A minibinder against Arcobacter MazF

The starting design is a small helical protein whose C-terminal strand lies against MazF, a toxin-family transcriptional modulator from Arcobacter.

Target sequence: MVMNKTSKCGLRSKSFFENGKGKNFARPVIVVRKLTKDLFLGIPTTTTLREDNDYFHKFKYTTYNNEVLNVSALILQVKVFSIKRIMNKIGMINKEDFKVIVEKSKNLFGPT

Starting binder: QPPSEKDMKRLQELDKKVEKILKDNGYNPKESFMTLDEVIELRDKTKDPEIRRAAKEIIKLMEKNGLEGWILRV

The predicted pose of the binder on its target:
Amino acid sequence: MVMNKTSKCGLRSKSFFENGKGKNFARPVIVVRKLTKDLFLGIPTTTTLREDNDYFHKFKYTTYNNEVLNVSALILQVKVFSIKRIMNKIGMINKEDFKVIVEKSKNLFGPT
Amino acid sequence: QPPSEKDMKRLQELDKKVEKILKDNGYNPKESFMTLDEVIELRDKTKDPEIRRAAKEIIKLMEKNGLEGWILRV
Repeated sequence: MVMNKTSKCGLRSKSFFENGKGKNFARPVIVVRKLTKDLFLGIPTTTTLREDNDYFHKFKYTTYNNEVLNVSALILQVKVFSIKRIMNKIGMINKEDFKVIVEKSKNLFGPT
Repeated sequence: QPPSEKDMKRLQELDKKVEKILKDNGYNPKESFMTLDEVIELRDKTKDPEIRRAAKEIIKLMEKNGLEGWILRV
């Protein structure tokens, strides 16, 4: 019963409508690096745009629904996330913007 | 490293194929993200040969590319 995976694990329609367990903002998160089997380092994004500096990076991406979103990456909010709590895939950051957010993340540890 | 655009488009195509088959069989799959372990379990447990074939290819692409650069709702 619990192992009816095609109706449950990939397709949690009931839990999705009940807002699951994602009470930590339910925000889009950029995957920066896989850390372990179950953990990844991620950077949240927001549609509330911020001016670019060492701690923010504006970029655009196209969602699965072909909507173009303008967002700011919140570099200071980089943290570890569990892949088991992922609700859905939204889109992909392009390579150039990915390089920028990775470099700004590294700079949080110095030097500058 | 983010997936190549070719690999990303192929993953998107396979995700939509699985979603369509599930909808045609009475499921309501608004969420199509699966972890690698979940796709492996889908491959092993599904009775639909088209889903099994798609899951096999999704596994190969996920093992090749990882998740870097994806934007996910958490």

Binder residues 69 to 74 form backbone hydrogen bonds with two target segments, Arg27 to Val31 and Met87 to Ile93. The binder's first helix rests near target Tyr64, Lys89 and Met92, and a loop reaches target Ile83 and Ile86. All structures and binding effects described here are predictions, and none has been measured. Each design edits the best one so far, the incumbent.

The first design combines F33N, E38D and V74A. Binder Phe33 lies against target Ile86, Asn88 and Lys89, Glu38 grazes target Lys5, and Val74 sits against target Val29, Phe81 and Arg85. The combination is expected to hurt. No reliable pose emerges, though lost hydrophobic surface is a plausible cause.

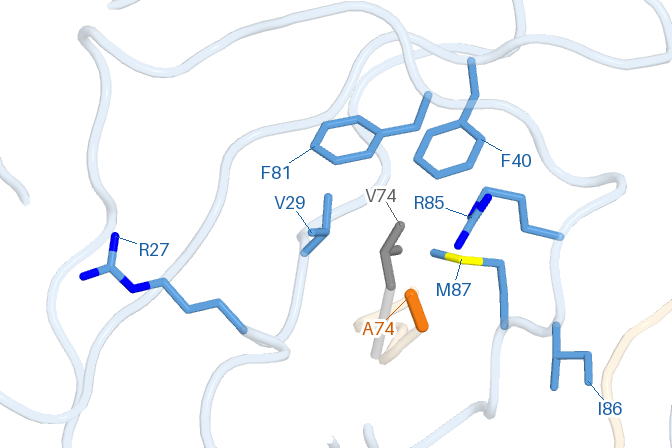
V74A near target Val29, Phe81 and Arg85, with the old side chain gray, the new one orange and target residues blue. In every panel, a dashed line is a polar contact in that particular model; the text counts only contacts that most of the models share.

P3H, D15N and L22Y come next. Binder Pro3 touches target Met92, Asp15 forms a salt bridge with target Lys89, and Leu22 has no stable partner. These edits are expected to hurt, and the binder's placement is uncertain. Removing the charge opposite Lys89 may contribute.

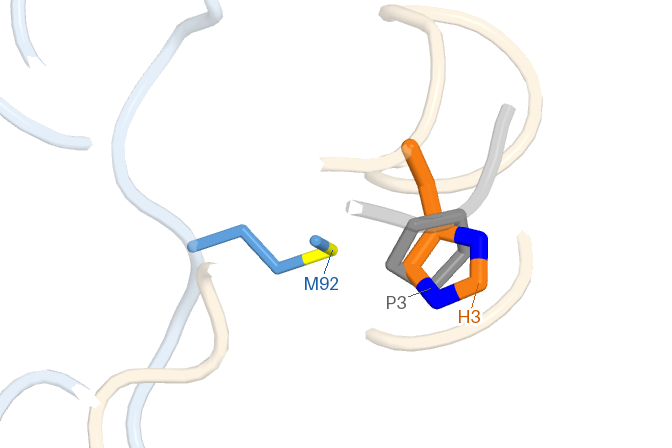
P3H beside target Met92.

Another design makes P2K, I40M and L67I. Binder Pro2 rests on target Lys95 and Phe98, Ile40 has no lasting target contact, and Leu67 meets target Val31. This set is expected to help greatly and becomes the incumbent. The binder shifts: Lys2 reaches target Val68, Ile67 lies on target Met92, and Glu5 hydrogen-bonds to target Asn66, while Met40 stays off the interface. The gain may come from this reseating as a whole.

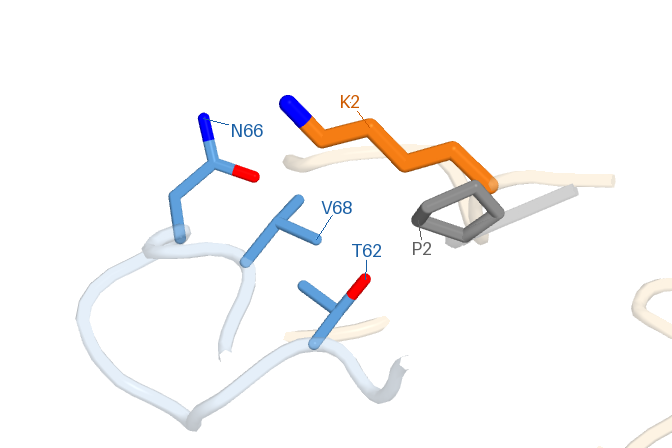
P2K with target Thr62, Asn66 and Val68, the old binder overlaid on the new pose.

Q12N, K30A and I67G each shorten a side chain. Binder Gln12 touches target Tyr64, Lys30 lies along target Ile83 and Ile86 and bonds to the latter's backbone, and Ile67 covers target Met92. Together they are expected to hurt badly. The pose moves and Asn12 keeps its contact, but Ala30 loses hold and Gly67 only brushes Met92, suggesting that one or both loops need the larger side chain.

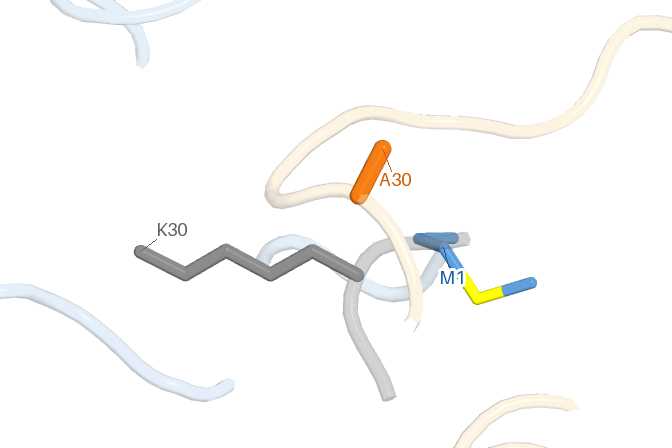
K30A with target Met1, the old binder overlaid on the new pose.

E68D acts alone on a binder glutamate that bonds to the backbone of target Ile93, touches target Phe98 and forms a salt bridge with target Lys95. It is expected to hurt. Asp68 keeps the backbone bond and packing but loses the bridge, probably because it is one carbon shorter.

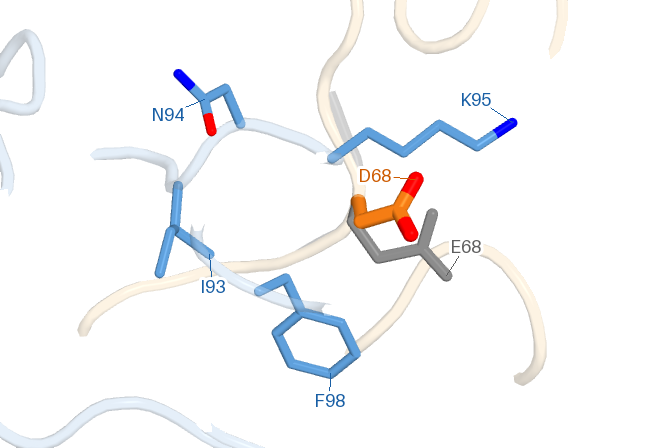
E68D among target Ile93, Lys95 and Phe98.

K2P restores the original proline in place of the binder lysine touching target Val68. Little change in binding is expected, and the incumbent stays. Pro2 just reaches target Thr62. The earlier gain therefore probably owes more to I40M, L67I or both.

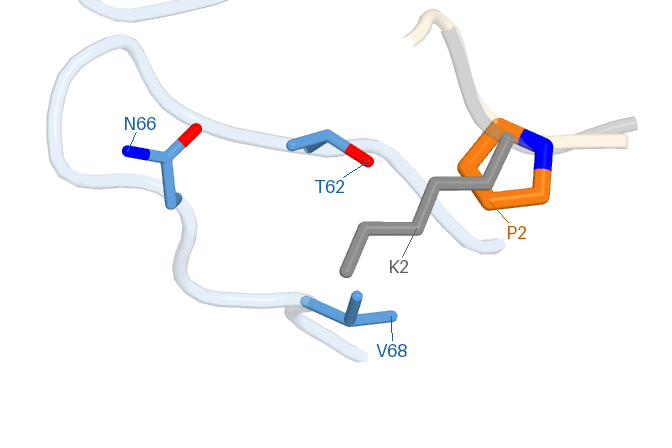
K2P near target Thr62, Asn66 and Val68.

The next design carries E31D, E38Q and R73Y. Binder Glu31 skims target Lys34, Lys37 and Ile83, and Glu38 meets target Arg33 and Lys34. Binder Arg73 lies on target Ala26, Met87 and Ile90. The expected effect is neutral, so the edits are dropped. Asp31 gains a salt bridge to target Lys34, while Gln38 loses a bond to that residue's backbone. Tyr73 keeps the strand pairing and extends to target Arg27 and Pro28, so an aromatic ring seems tolerable there.

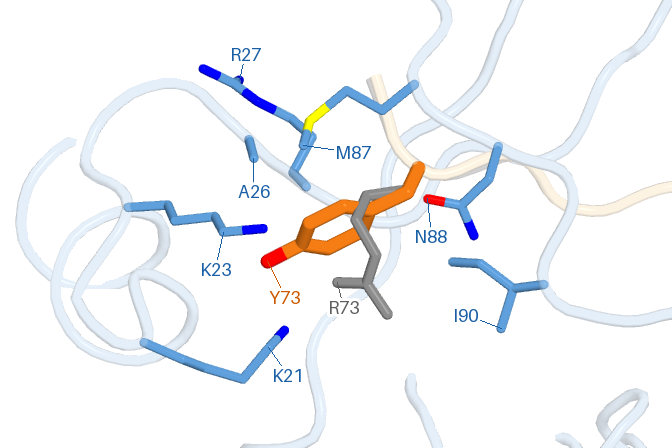
R73Y beside target Ala26, Arg27, Met87, Asn88 and Ile90.

M62I changes a methionine in the binder's third helix that only grazes target Met92. This single edit is expected to hurt severely. Ile62 makes no stable target contact, the pose shifts, and binder Glu5 leaves target Asn66. So faint a contact hardly explains the loss, but a residue branched next to the backbone may disturb the helix and the binder's seating.

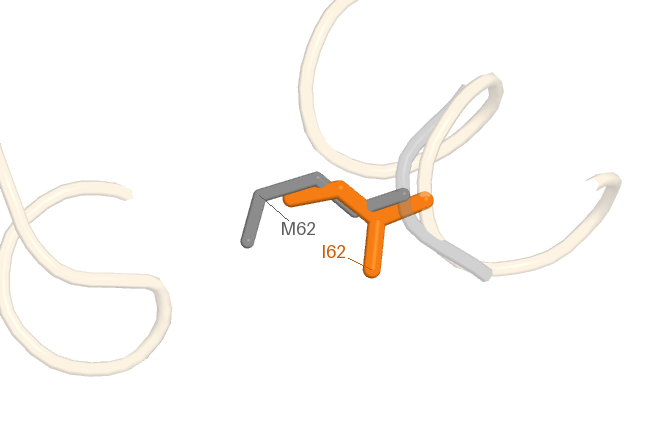
M62I, with the old binder overlaid on the new pose and no target residue near enough to draw.

K2H, F33A and M34L follow. Binder Lys2 touches target Val68, Phe33 now lies on target Phe40, Ile83 and Ile86, and Met34 meets target Val31. They are expected neither to help nor to hurt, and are not kept. His2 makes only glancing contacts, Ala33 bonds through its backbone to target Lys89, and Leu34 spreads over target Val31, Phe40 and Ile86. The leucine may compensate for the missing ring.

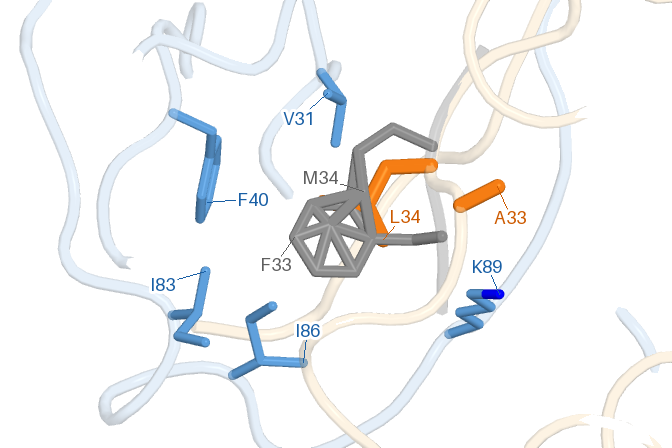
M34L and F33A by target Val31, Phe40, Ile86 and Lys89.

E38Y replaces the binder glutamate that touches target Arg33 and Lys34 and bonds to the Lys34 backbone. Expected binding holds level, leaving the incumbent in place. Tyr38 retains only the packing on Lys34, which suggests that the charge and hydrogen bond are dispensable.

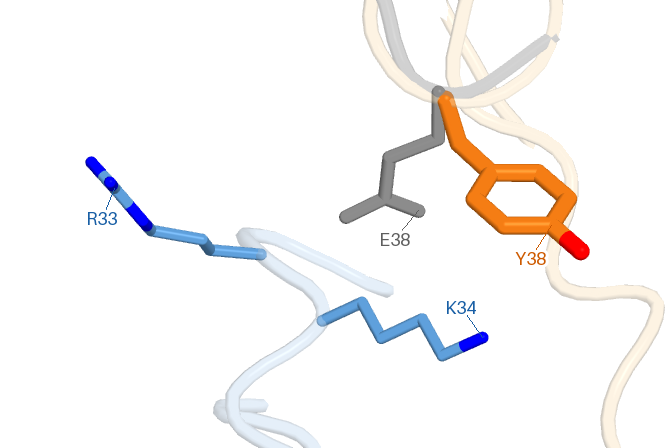
E38Y next to target Arg33 and Lys34.

I67P, I71L and R73L alter the binder's strand and the loop entering it. Ile67 touches target Met92, Ile71 nestles among target Pro28, Ile30, Phe59, Tyr61 and Ile93, and Arg73 lies on target Ala26, Met87 and Ile90. The trio is expected to hurt greatly, and no dependable pose is found. Proline could constrain the loop, or either leucine could fit the strand site poorly.

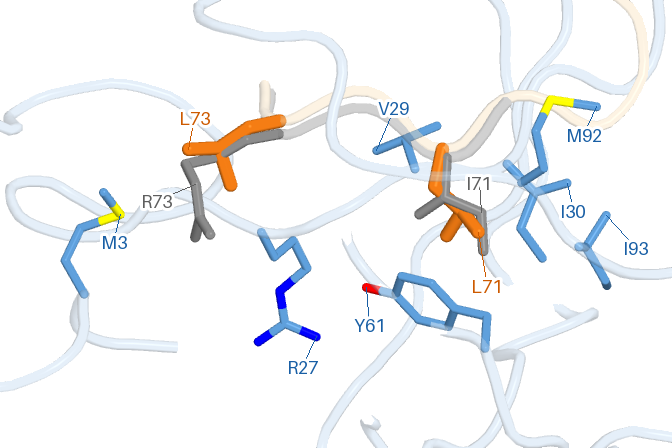
I71L and R73L with target Arg27, Val29, Ile30, Tyr61 and Ile93.

M34Y changes the binder loop methionine that rests on target Val31. It is expected to help, and this design becomes the incumbent. Tyr34 keeps Val31 and adds target Ile86 and Lys89, while binder Phe33 gains a backbone bond to Lys89. The broad ring probably covers both the hydrophobic patch and the lysine's carbon chain.

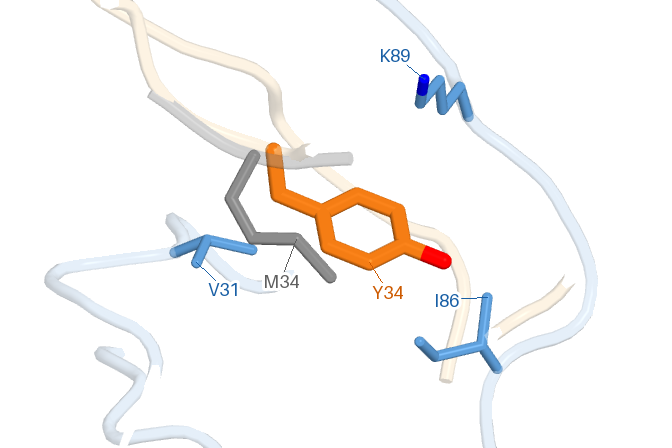
M34Y against target Val31, Ile86 and Lys89.

L11Y, F33L and Y34L are then tried together. Binder Leu11 touches target Met92, Phe33 bonds to target Lys89, and Tyr34 spans target Val31, Ile86 and Lys89. They are expected to hurt considerably. Tyr11 stays on Met92 and Leu33 takes up Ile86, but Leu34 loses contact and binder Glu5 leaves target Asn66. Since Leu34 packed well beside Ala33, its fit seems to depend on its neighbours.

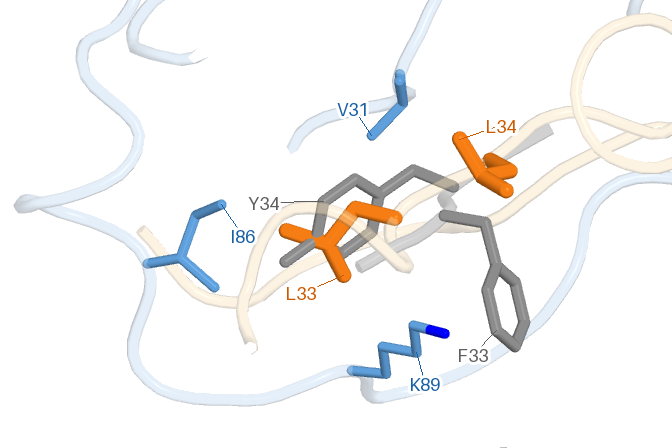
F33L and Y34L near target Val31, Ile86 and Lys89.

L72F enlarges a binder strand residue that pairs with target Val29 and sits among target Val31, Phe40, Ile86 and Lys89. The edit is expected to hurt. Phe72 keeps the pairing but loses Phe40, and the binder's loop gives up bonds to target Lys84 and Lys89. The ring may be too bulky for a site shared with that loop.

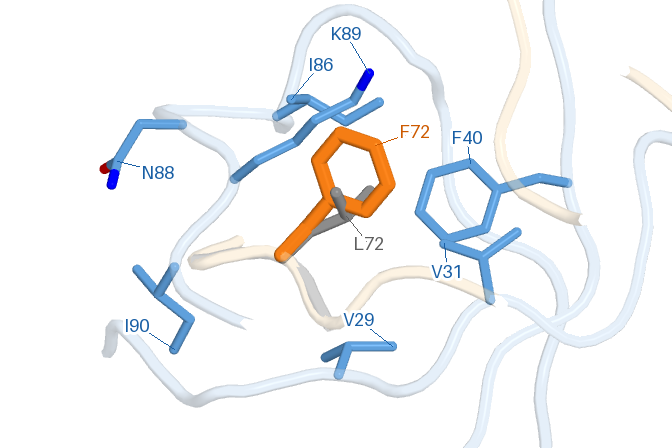
L72F among target Val29, Val31, Phe40, Ile86 and Lys89.

D15L, W70Y and R73L form another design. Binder Asp15 has its salt bridge to target Lys89, Trp70 hydrogen-bonds to target Tyr64 and lies on target Lys89 and Met92, and Arg73 now also hydrogen-bonds to target Asn88. This combination is expected to hurt a great deal. The strand's backbone pairing survives, but those three polar links vanish and Leu73 loses target Ile90. Pairing alone appears insufficient.

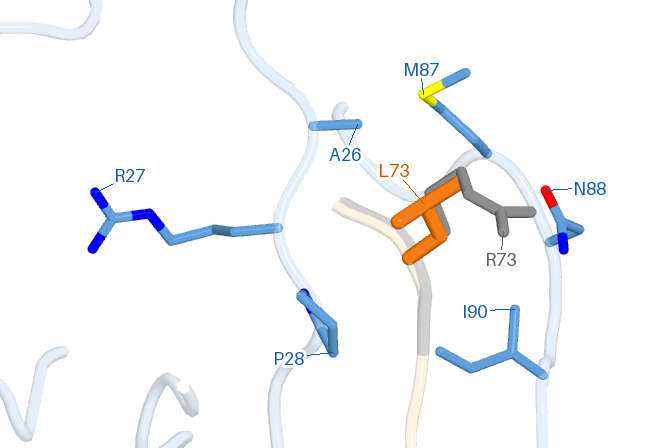
R73L by target Ala26, Arg27, Met87, Asn88 and Ile90.

L11K and I67N, which replace two binder residues touching target Met92, are joined with R73L at the site beside target Met87, Asn88 and Ile90. They are expected to hurt markedly, and the pose cannot be placed with confidence. Polar groups probably suit Met92 poorly. R73L recurs in losing designs but never appears alone, so its share is unknown.

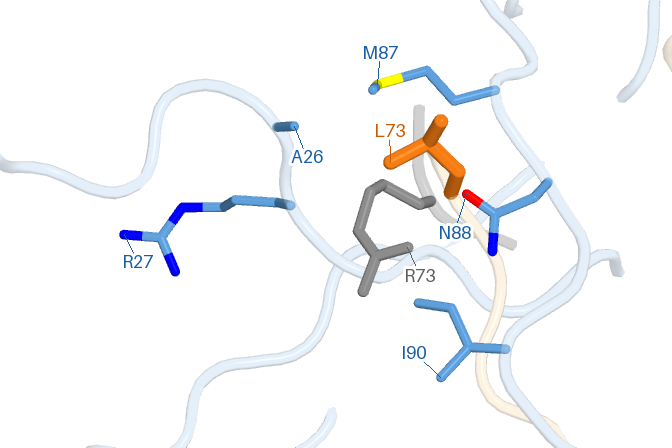
R73L with target Ala26, Met87, Asn88 and Ile90, the variant overlaid on the incumbent's pose.

Q12Y, E19D and E38I change helical positions. Binder Gln12 touches target Tyr64, Glu19 brushes target Lys89, and Glu38 bonds to and lies against target Lys34. The set is expected to hurt heavily. Each new residue keeps its partner, though Ile38 lacks the hydrogen bond, as the harmless Tyr38 did. These contacts explain little, but binder Tyr34 leaves target Val31 and Ile86, suggesting an indirect effect on the loop.

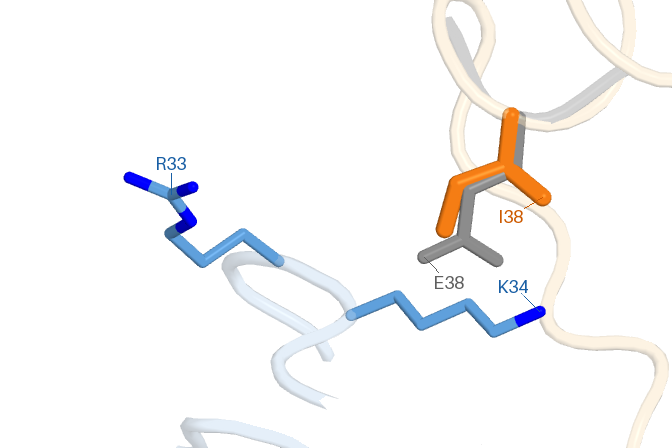
E38I beside target Arg33 and Lys34.

The best design overall carries P2K, M34Y, I40M and L67I. It is predicted to bind far better than the start, with a confidently modelled interface.

Final binder: QKPSEKDMKRLQELDKKVEKILKDNGYNPKESFYTLDEVMELRDKTKDPEIRRAAKEIIKLMEKNGIEGWILRV

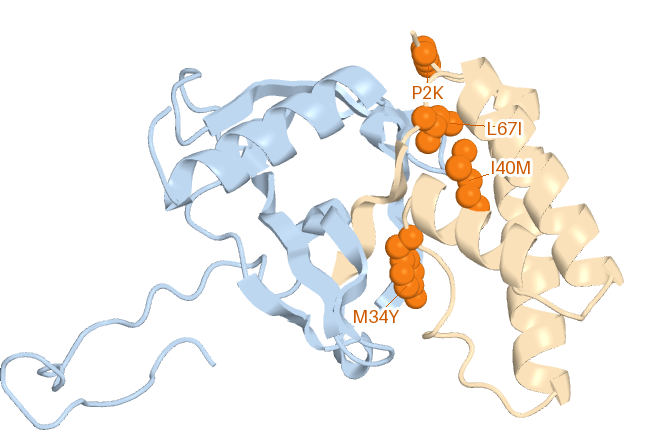
The whole final complex, with the target pale blue, the binder pale orange and side chains changed from the start as orange spheres.

For this target, the predictions favor a binder strand at positions 68 to 74, paired with the target's backbone and fitted with suitably sized side chains. Position 68 prefers glutamate to aspartate near target Lys95, and 72 prefers leucine to phenylalanine near target Phe40. Binder Trp70, Ile71 and Val74 supply the remaining hydrophobic packing, and 73 seems to accept arginine or tyrosine, although these positions were changed only alongside others.

Around the strand, the predictions favor tyrosine at binder position 34 over target Val31, Ile86 and Lys89, and methionine rather than isoleucine at 62. Combined edits suggest, less firmly, keeping binder Leu11 and Ile67 hydrophobic against target Met92, Asp15 acidic opposite target Lys89, and Lys30 long enough to reach target Ile86. Binder positions 2 and 38 tolerate some variation. The changes to avoid are those that add bulk at 72, shorten the acid at 68, strip the cover from target Met92 or pull the binder's loop off target Val31 and Ile86.